Engineer: The target is a thioesterase domain-containing protein from Pseudomonadota, with this sequence: MNPTVHTLDIESRWRDMDAFNHVNNASYLGYIEEARVRWFKSLSSDWAGETSAPVMASVTVNYRRPAHWPETLRIELFAERVGGKSLTLGHRILSAADPSIVYCDGHTVLVWIERSGQSVPLPDNVRAACGG

The starting minibinder is: KHREQEAEEIIDDNGKILLDFMSSPDPDKYEIAYIAKHMMEEIKDVQGPAPDEFDRKHEEIEKKFESAINNGLNKDEMKKALDDLKDLVKKFN

Computed backbone of the complex, before any changes:
Amino acid sequence: MNPTVHTLDIESRWRDMDAFNHVNNASYLGYIEEARVRWFKSLSSDWAGETSAPVMASVTVNYRRPAHWPETLRIELFAERVGGKSLTLGHRILSAADPSIVYCDGHTVLVWIERSGQSVPLPDNVRAACGG
Amino acid sequence: KHREQEAEEIIDDNGKILLDFMSSPDPDKYEIAYIAKHMMEEIKDVQGPAPDEFDRKHEEIEKKFESAINNGLNKDEMKKALDDLKDLVKKFN
């Protein structure tokens, strides 16, 4: 079982809903992105040396059941694979009130790129946060 | 078409990443294969429901990526597989 590296509780917003009060697919990506960005910021008191940045190579989202408004959603991120220059972050979106309810899951493949466009190793603090 | 444009951007972005990883001083074949696999999954997701011919050709192209990686990280084979994938997306959109 891959350990969770970050958890974010976030309130669903009415503007995220389709006409049937179901979280639209694009909104799930937004919640996942918010959790990822907050996690990276939490790692980086010295990160600000902006020599490289993570770029999303691919993303998969499996929609399990609709989430609604109002609801507190729990976004869990976990390290599925830690490569030399890439990180695969798995994600799950759960009901915060009942975490046995899974709204979606999947993963995002991130690659670290420097200003030249060349790939570079994962920053040490990111690797350490993922256990390694 | 919107779906075709999205898929072509995915292929172009990942193609640059894959070729860069393959040109690195100490390339990791497993990591390259992992990136290519997930690109192929995303292309299938973007395409959605598709004829059996699409699925068959998608699988054939997966084998071409595997071959490029297993044949000493062959960049010409990788470029050809990327081109074949773009052609597939164009044909079915």

Analyst: All structures and effects on binding discussed here are computed predictions, not measurements.

Engineer: In the model, do the binder changes Y30Q and E31D together tighten or loosen the complex?

Analyst: They loosen it, so the start remains our working design. There, E31 in helix 2 hydrogen-bonds to the backbone of target G84, K85 and S86 and to the S86 side chain, while binder Y30 only grazes target R81. Aspartate keeps the charge but may be too short to reach that loop. The variant cannot be placed reliably, however, and either change could be responsible.

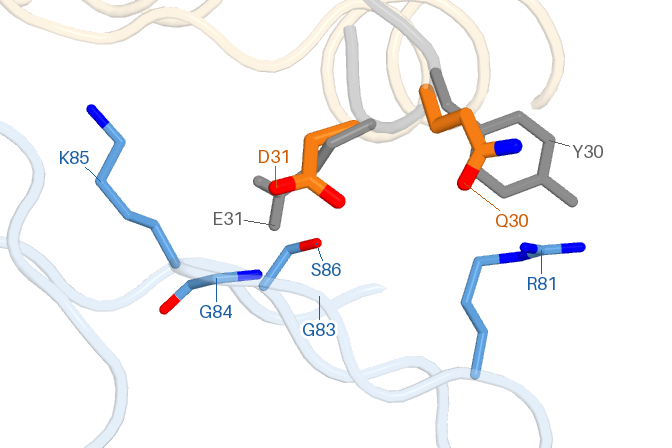
E31D and Y30Q overlaid on the earlier pose, with old side chains gray, new ones orange, and target R81 and G83 to S86 blue. Throughout, dashed lines are the polar contacts of just the one model drawn; a bond that most other predictions lack is treated as absent in the text.

Engineer: Is S24Y with Y34E neutral as far as binding goes?

Analyst: No, the pair is predicted to be highly detrimental. Binder S24 hydrogen-bonds to target K85, and binder Y34 rests against target R81 and T88. Tyrosine may crowd the first site, while glutamate removes a packing ring from the second. With no dependable pose for the variant, both explanations are tentative.

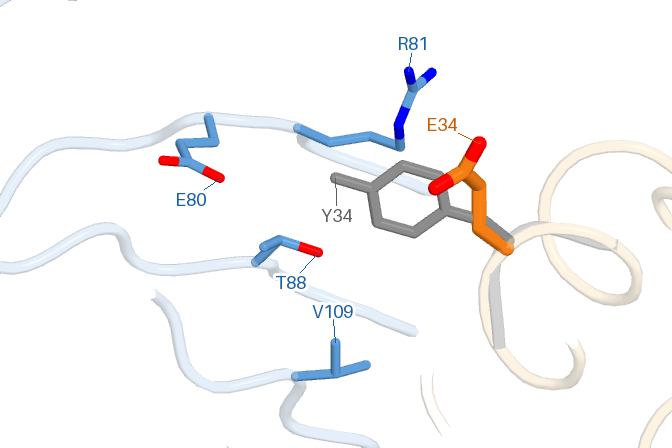
Y34E overlaid on the earlier pose, beside target E80, R81, T88 and V109.

Engineer: What verdict would you give N14E with E31K?

Analyst: Very unfavourable; predicted binding drops sharply. N14 in binder helix 1 hydrogen-bonds to the backbone of target A57, and glutamate lacks its amide donor. Lysine at 31 puts a positive charge where the target's loop backbone appears to cradle a carboxylate. Two anchors may be lost at once, though the variant's placement is too uncertain to tell.

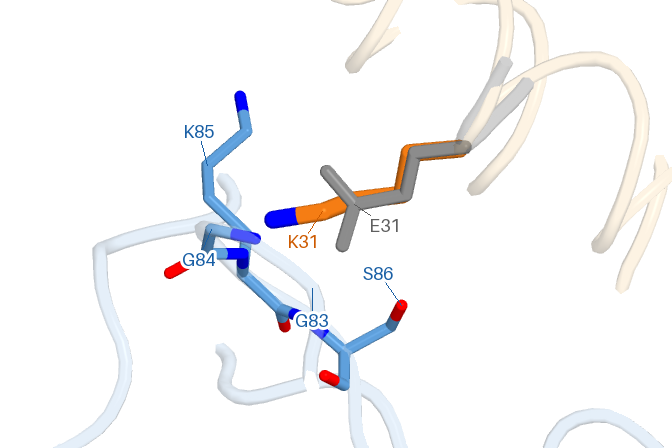
E31K overlaid on the earlier pose, beside target G83, G84, K85 and S86.

Engineer: Does binding get worse or better with E42Y?

Analyst: Much better, by the prediction, and Y42 enters the working design. In helix 2, glutamate touches only target S58, whereas tyrosine lies against both S58 and V59. A broad, uncharged ring probably covers this target strand better than a carboxylate, which is costly to remove from water.

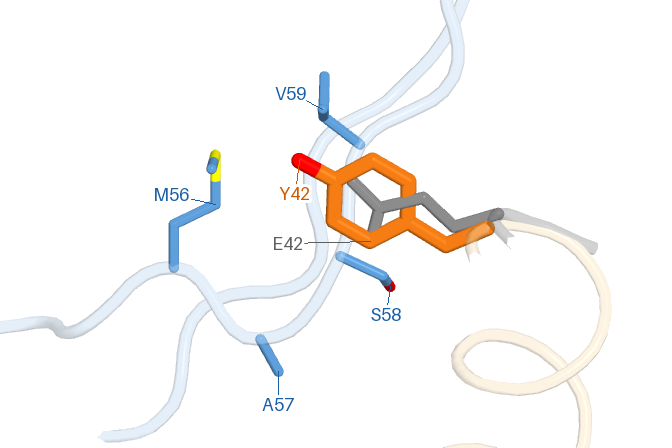
E42Y with target M56, A57, S58 and V59.

Engineer: Is D13R with Y34H an improvement over the working design?

Analyst: Yes, a predicted improvement, and both changes carry forward. D13 in helix 1 has no lasting target contact, but the longer arginine reaches target V55 and hydrogen-bonds to the backbone of M56 and A57. Histidine at 34 keeps tyrosine's packing against target R81 and its hydrogen bond to T88, while giving up the packing on T88. The arginine's new bonds are a plausible cause, but neither change is tested alone.

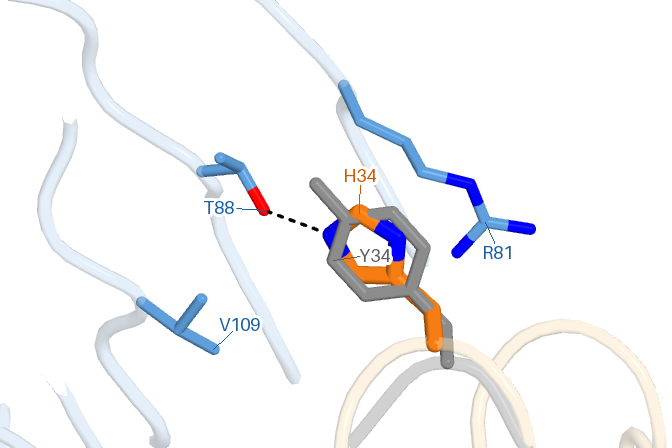
Y34H with target R81, T88 and V109.

Engineer: Does I10F tighten or loosen the modelled complex?

Analyst: It loosens it greatly. I10 in helix 1 just brushes target A57. Phenylalanine reaches target S58, and binder I17 gains contact with A57, but binder R13 loses target V55 and binder Y42 loses target M56 and S58. The bulky ring seems to win its contact by displacing useful neighbours.

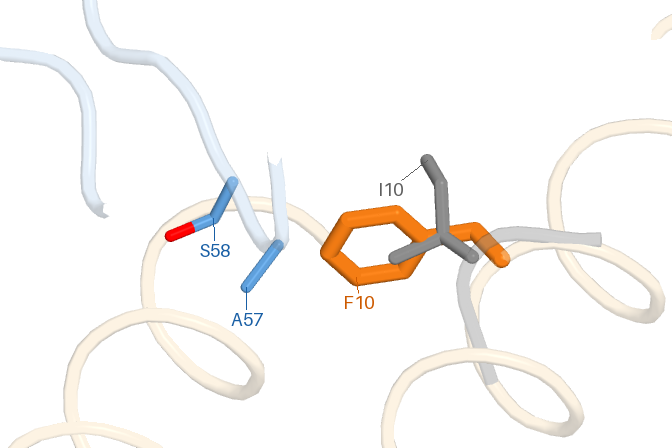
I10F with target A57 and S58.

Engineer: Is F21W a neutral change for binding?

Analyst: No, it is predicted to be detrimental. Both rings sit against target K85, V111 and S119 from helix 1. Tryptophan adds a hydrogen bond to S119, but binder D20 trades its bond to that side chain for one to target Q118. The larger ring may disturb an arrangement that already fits, so an added bond need not be a net gain.

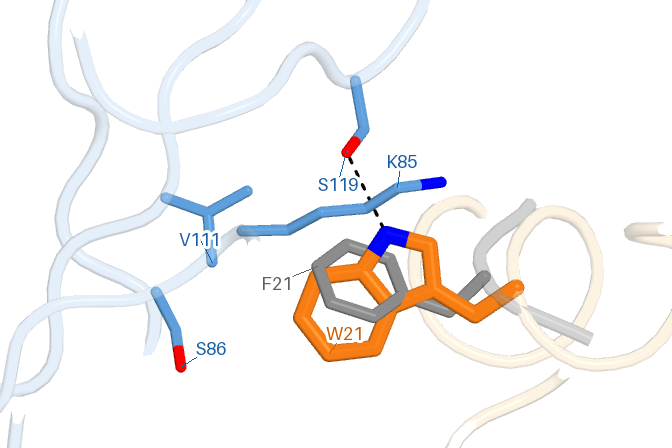
F21W with target K85, S86, V111 and S119.

Engineer: What is your verdict on D20L with H34Q?

Analyst: Strongly unfavourable; computed binding goes far down. Leucine touches target Q118 and S119 but cannot make aspartate's hydrogen bonds to the S119 backbone and side chain. Glutamine stays against target R81 without histidine's bond to T88. Binder Y42 also loses target M56. The missing polar bonds probably outweigh some new packing by binder I17 and E31, though the two changes cannot be separated.

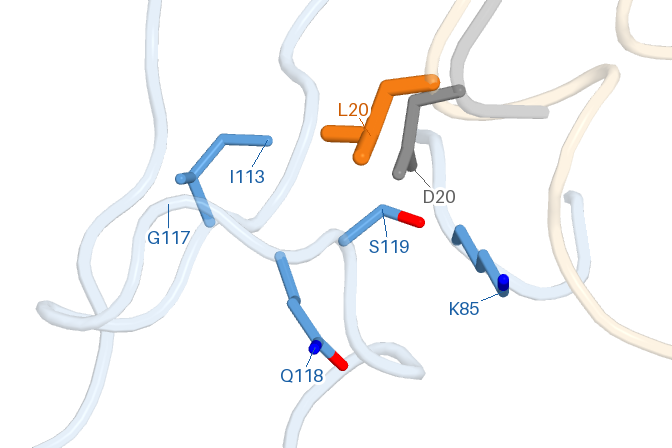
D20L with target K85, I113, G117, Q118 and S119.

Engineer: Is binding worse or better with H38P and H58F?

Analyst: Far worse, the model suggests. Binder H38 hydrogen-bonds to target H107 and lies against H107 and V109; proline keeps only V109. Binder H34 also switches its hydrogen bond from target T88 to R81. Binder position 58, in helix 3, makes no stable target contact either way. Proline, which can also distort helix 2, is the likelier cause, although H58F could affect the fold.

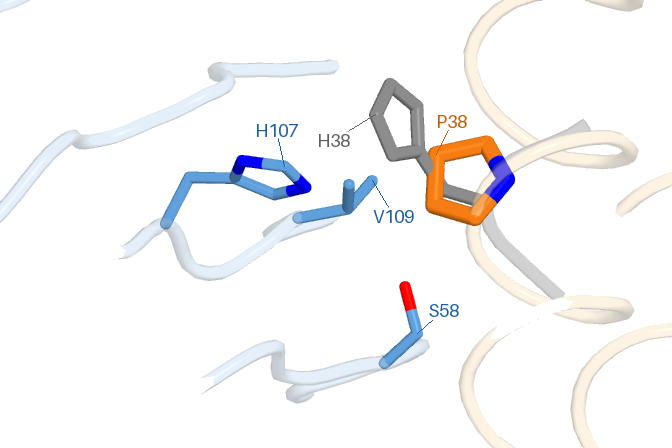
H38P with target S58, H107 and V109.

Engineer: Does I17F with D20T improve on the working design?

Analyst: No, it is a predicted step backward. In helix 1, I17 touches target V111, and phenylalanine extends that to V55, A57 and I113. Threonine at 20, however, hardly reaches target S119 and loses aspartate's hydrogen bonds. Either the wider hydrophobic contact fails to repay that loss, or the ring is itself a poor fit.

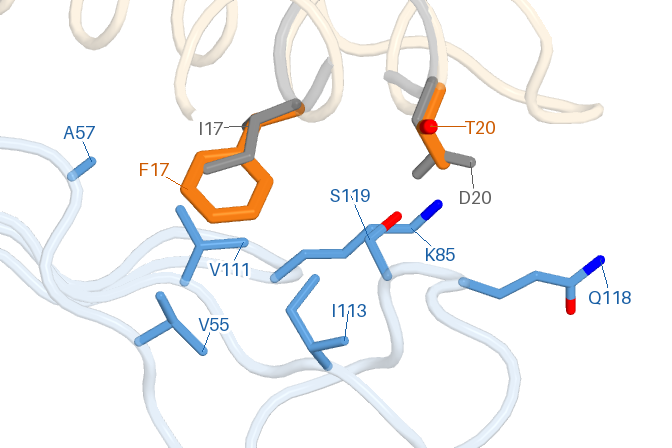
I17F and D20T with target V55, A57, V111, I113 and S119.

Engineer: In the model, does H34V tighten or loosen the complex?

Analyst: It loosens it considerably. Valine only skims target R81 and T88, losing histidine's packing and hydrogen bond. Binder Y30 picks up a bond to R81, while binder Y42 loses target M56. A short, branched, nonpolar side chain seems to lack both the reach and the polar group this site favors.

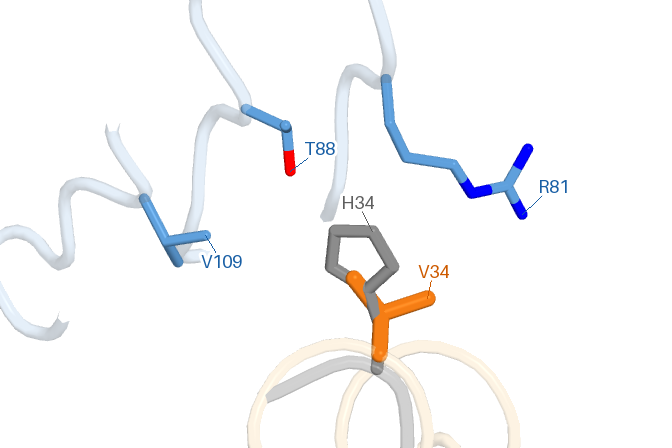
H34V with target R81, T88 and V109.

Engineer: Are I17L and Y42W together neutral for binding?

Analyst: No, they are expected to be very detrimental. Leucine keeps target V111 and adds A57 and I113. Tryptophan keeps tyrosine's contacts with target M56, S58 and V59 and also adds A57. Binder R13 loses target V55, but the contacts do not really explain so large a drop.

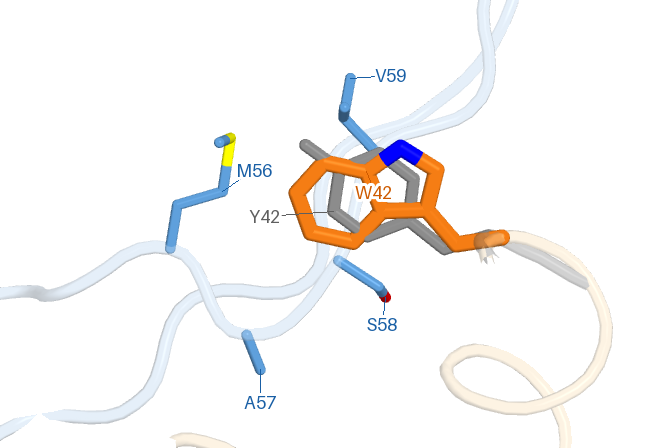
Y42W with target M56, A57, S58 and V59.

Engineer: How would you judge D45Q?

Analyst: Neutral; predicted binding is about flat, so the working design keeps D45. This helix 2 aspartate lies at the fringe of target V59 and T60, and the longer glutamine hydrogen-bonds to the backbone of target V59 and V61. Those bonds may only just repay the cost of shedding water and fixing a flexible side chain.

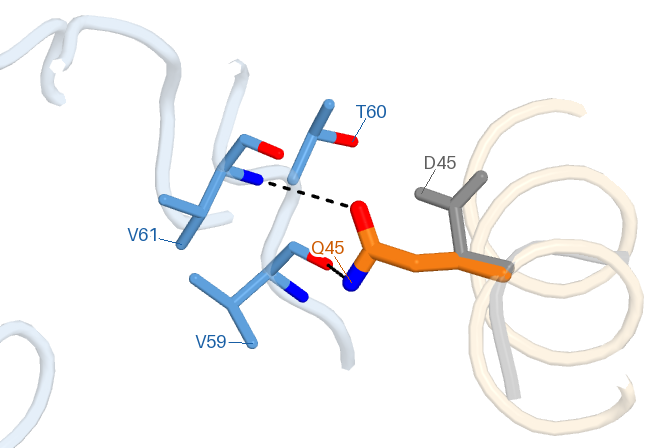
D45Q with target V59, T60 and V61.

Engineer: Does N14F with E31D make binding worse or better?

Analyst: Much worse in the prediction, which finds no trustworthy pose. Phenylalanine cannot reproduce asparagine's hydrogen bond to the backbone of target A57, and aspartate may again fall short of the target's G84 to S86 stretch. Every variant altering binder N14 or E31 fares worse, but each carries two changes, so their individual costs are unknown.

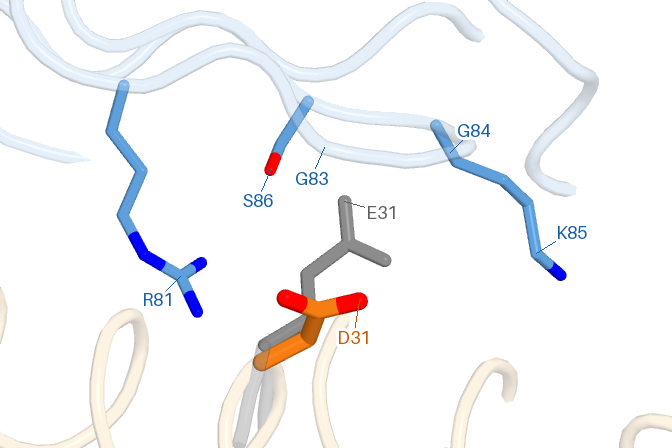
E31D overlaid on the earlier pose, beside target R81 and G83 to S86.

Engineer: Is Y42H an improvement over the working design?

Analyst: No, it is predicted to be on par, and Y42 stays. Histidine keeps target S58 and V59, loses M56 and adds a hydrogen bond to the V59 backbone. Meanwhile binder I17 gains target A57 and binder R13 loses target V55. The trades appear to cancel, suggesting that either polar ring suits this strand.

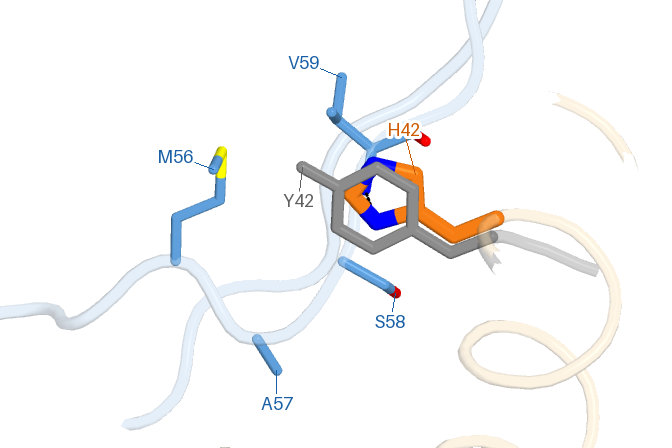
Y42H with target M56, A57, S58 and V59.

Engineer: Does F21R tighten or loosen the computed complex?

Analyst: It loosens it severely, leaving the binder's position unresolved. Phenylalanine nestles against target K85, V111 and S119. Arginine would bring a positive charge next to that lysine and take a hydrophobic ring away from the valine, which plausibly accounts for the loss.

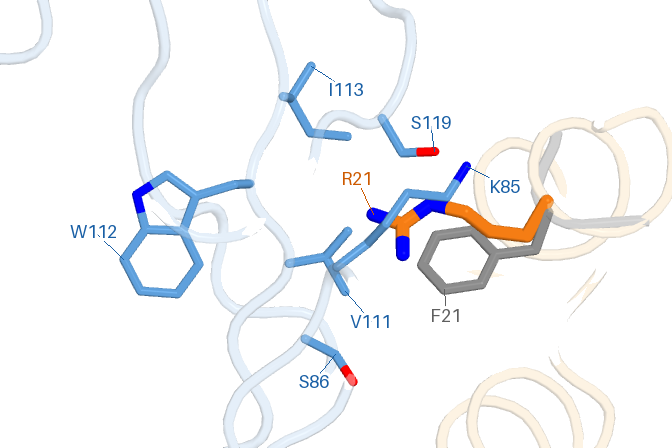
F21R overlaid on the earlier pose, beside target K85, V111, I113 and S119.

Engineer: Which design comes out best overall?

Analyst: The one carrying D13R, Y34H and E42Y. It is predicted to bind far better than the start, and its interface is modelled with confidence. Its sequence is: KHREQEAEEIIDRNGKILLDFMSSPDPDKYEIAHIAKHMMEYIKDVQGPAPDEFDRKHEEIEKKFESAINNGLNKDEMKKALDDLKDLVKKFN

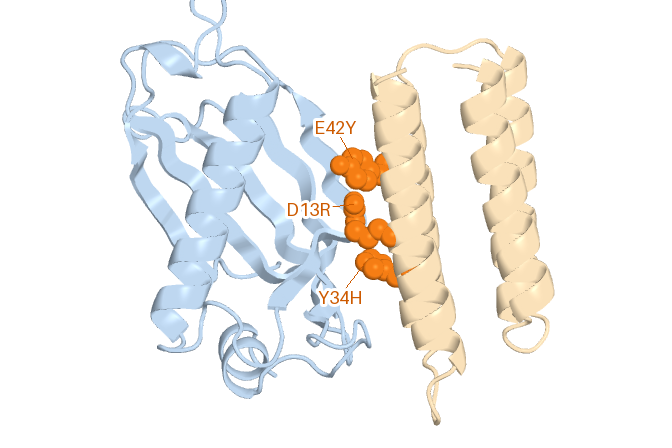
The whole final complex, with the target pale blue, the binder pale orange, and the side chains changed by D13R, Y34H and E42Y as orange spheres.

Engineer: What does this target want from a binder?

Analyst: The predictions favor two helices that combine hydrogen bonds to the target's backbone with closely sized packing groups. On binder helix 1, that means a long donor, R13, and an amide, N14, at the target's M56 and A57 backbone, plus a carboxylate, D20, at target S119. The binder's hydrophobic I17 and F21 cover target V111.

On binder helix 2, they favor the full reach of E31 toward target G84 to S86, and polar rings further along: histidine or tyrosine at 34 for target R81 and T88, histidine at 38 for target H107 and V109, and tyrosine or histidine at 42 for target S58 and V59.

They argue against extra bulk at binder positions 10 and 21, positive charge at 21 and a short nonpolar residue at 34. Paired changes also caution, less directly, against proline at 38, against combining L17 with W42, and against replacing N14, D20 or E31. Extra contacts alone do not ensure better predicted binding, especially when they cost existing hydrogen bonds or a neighbour's packing.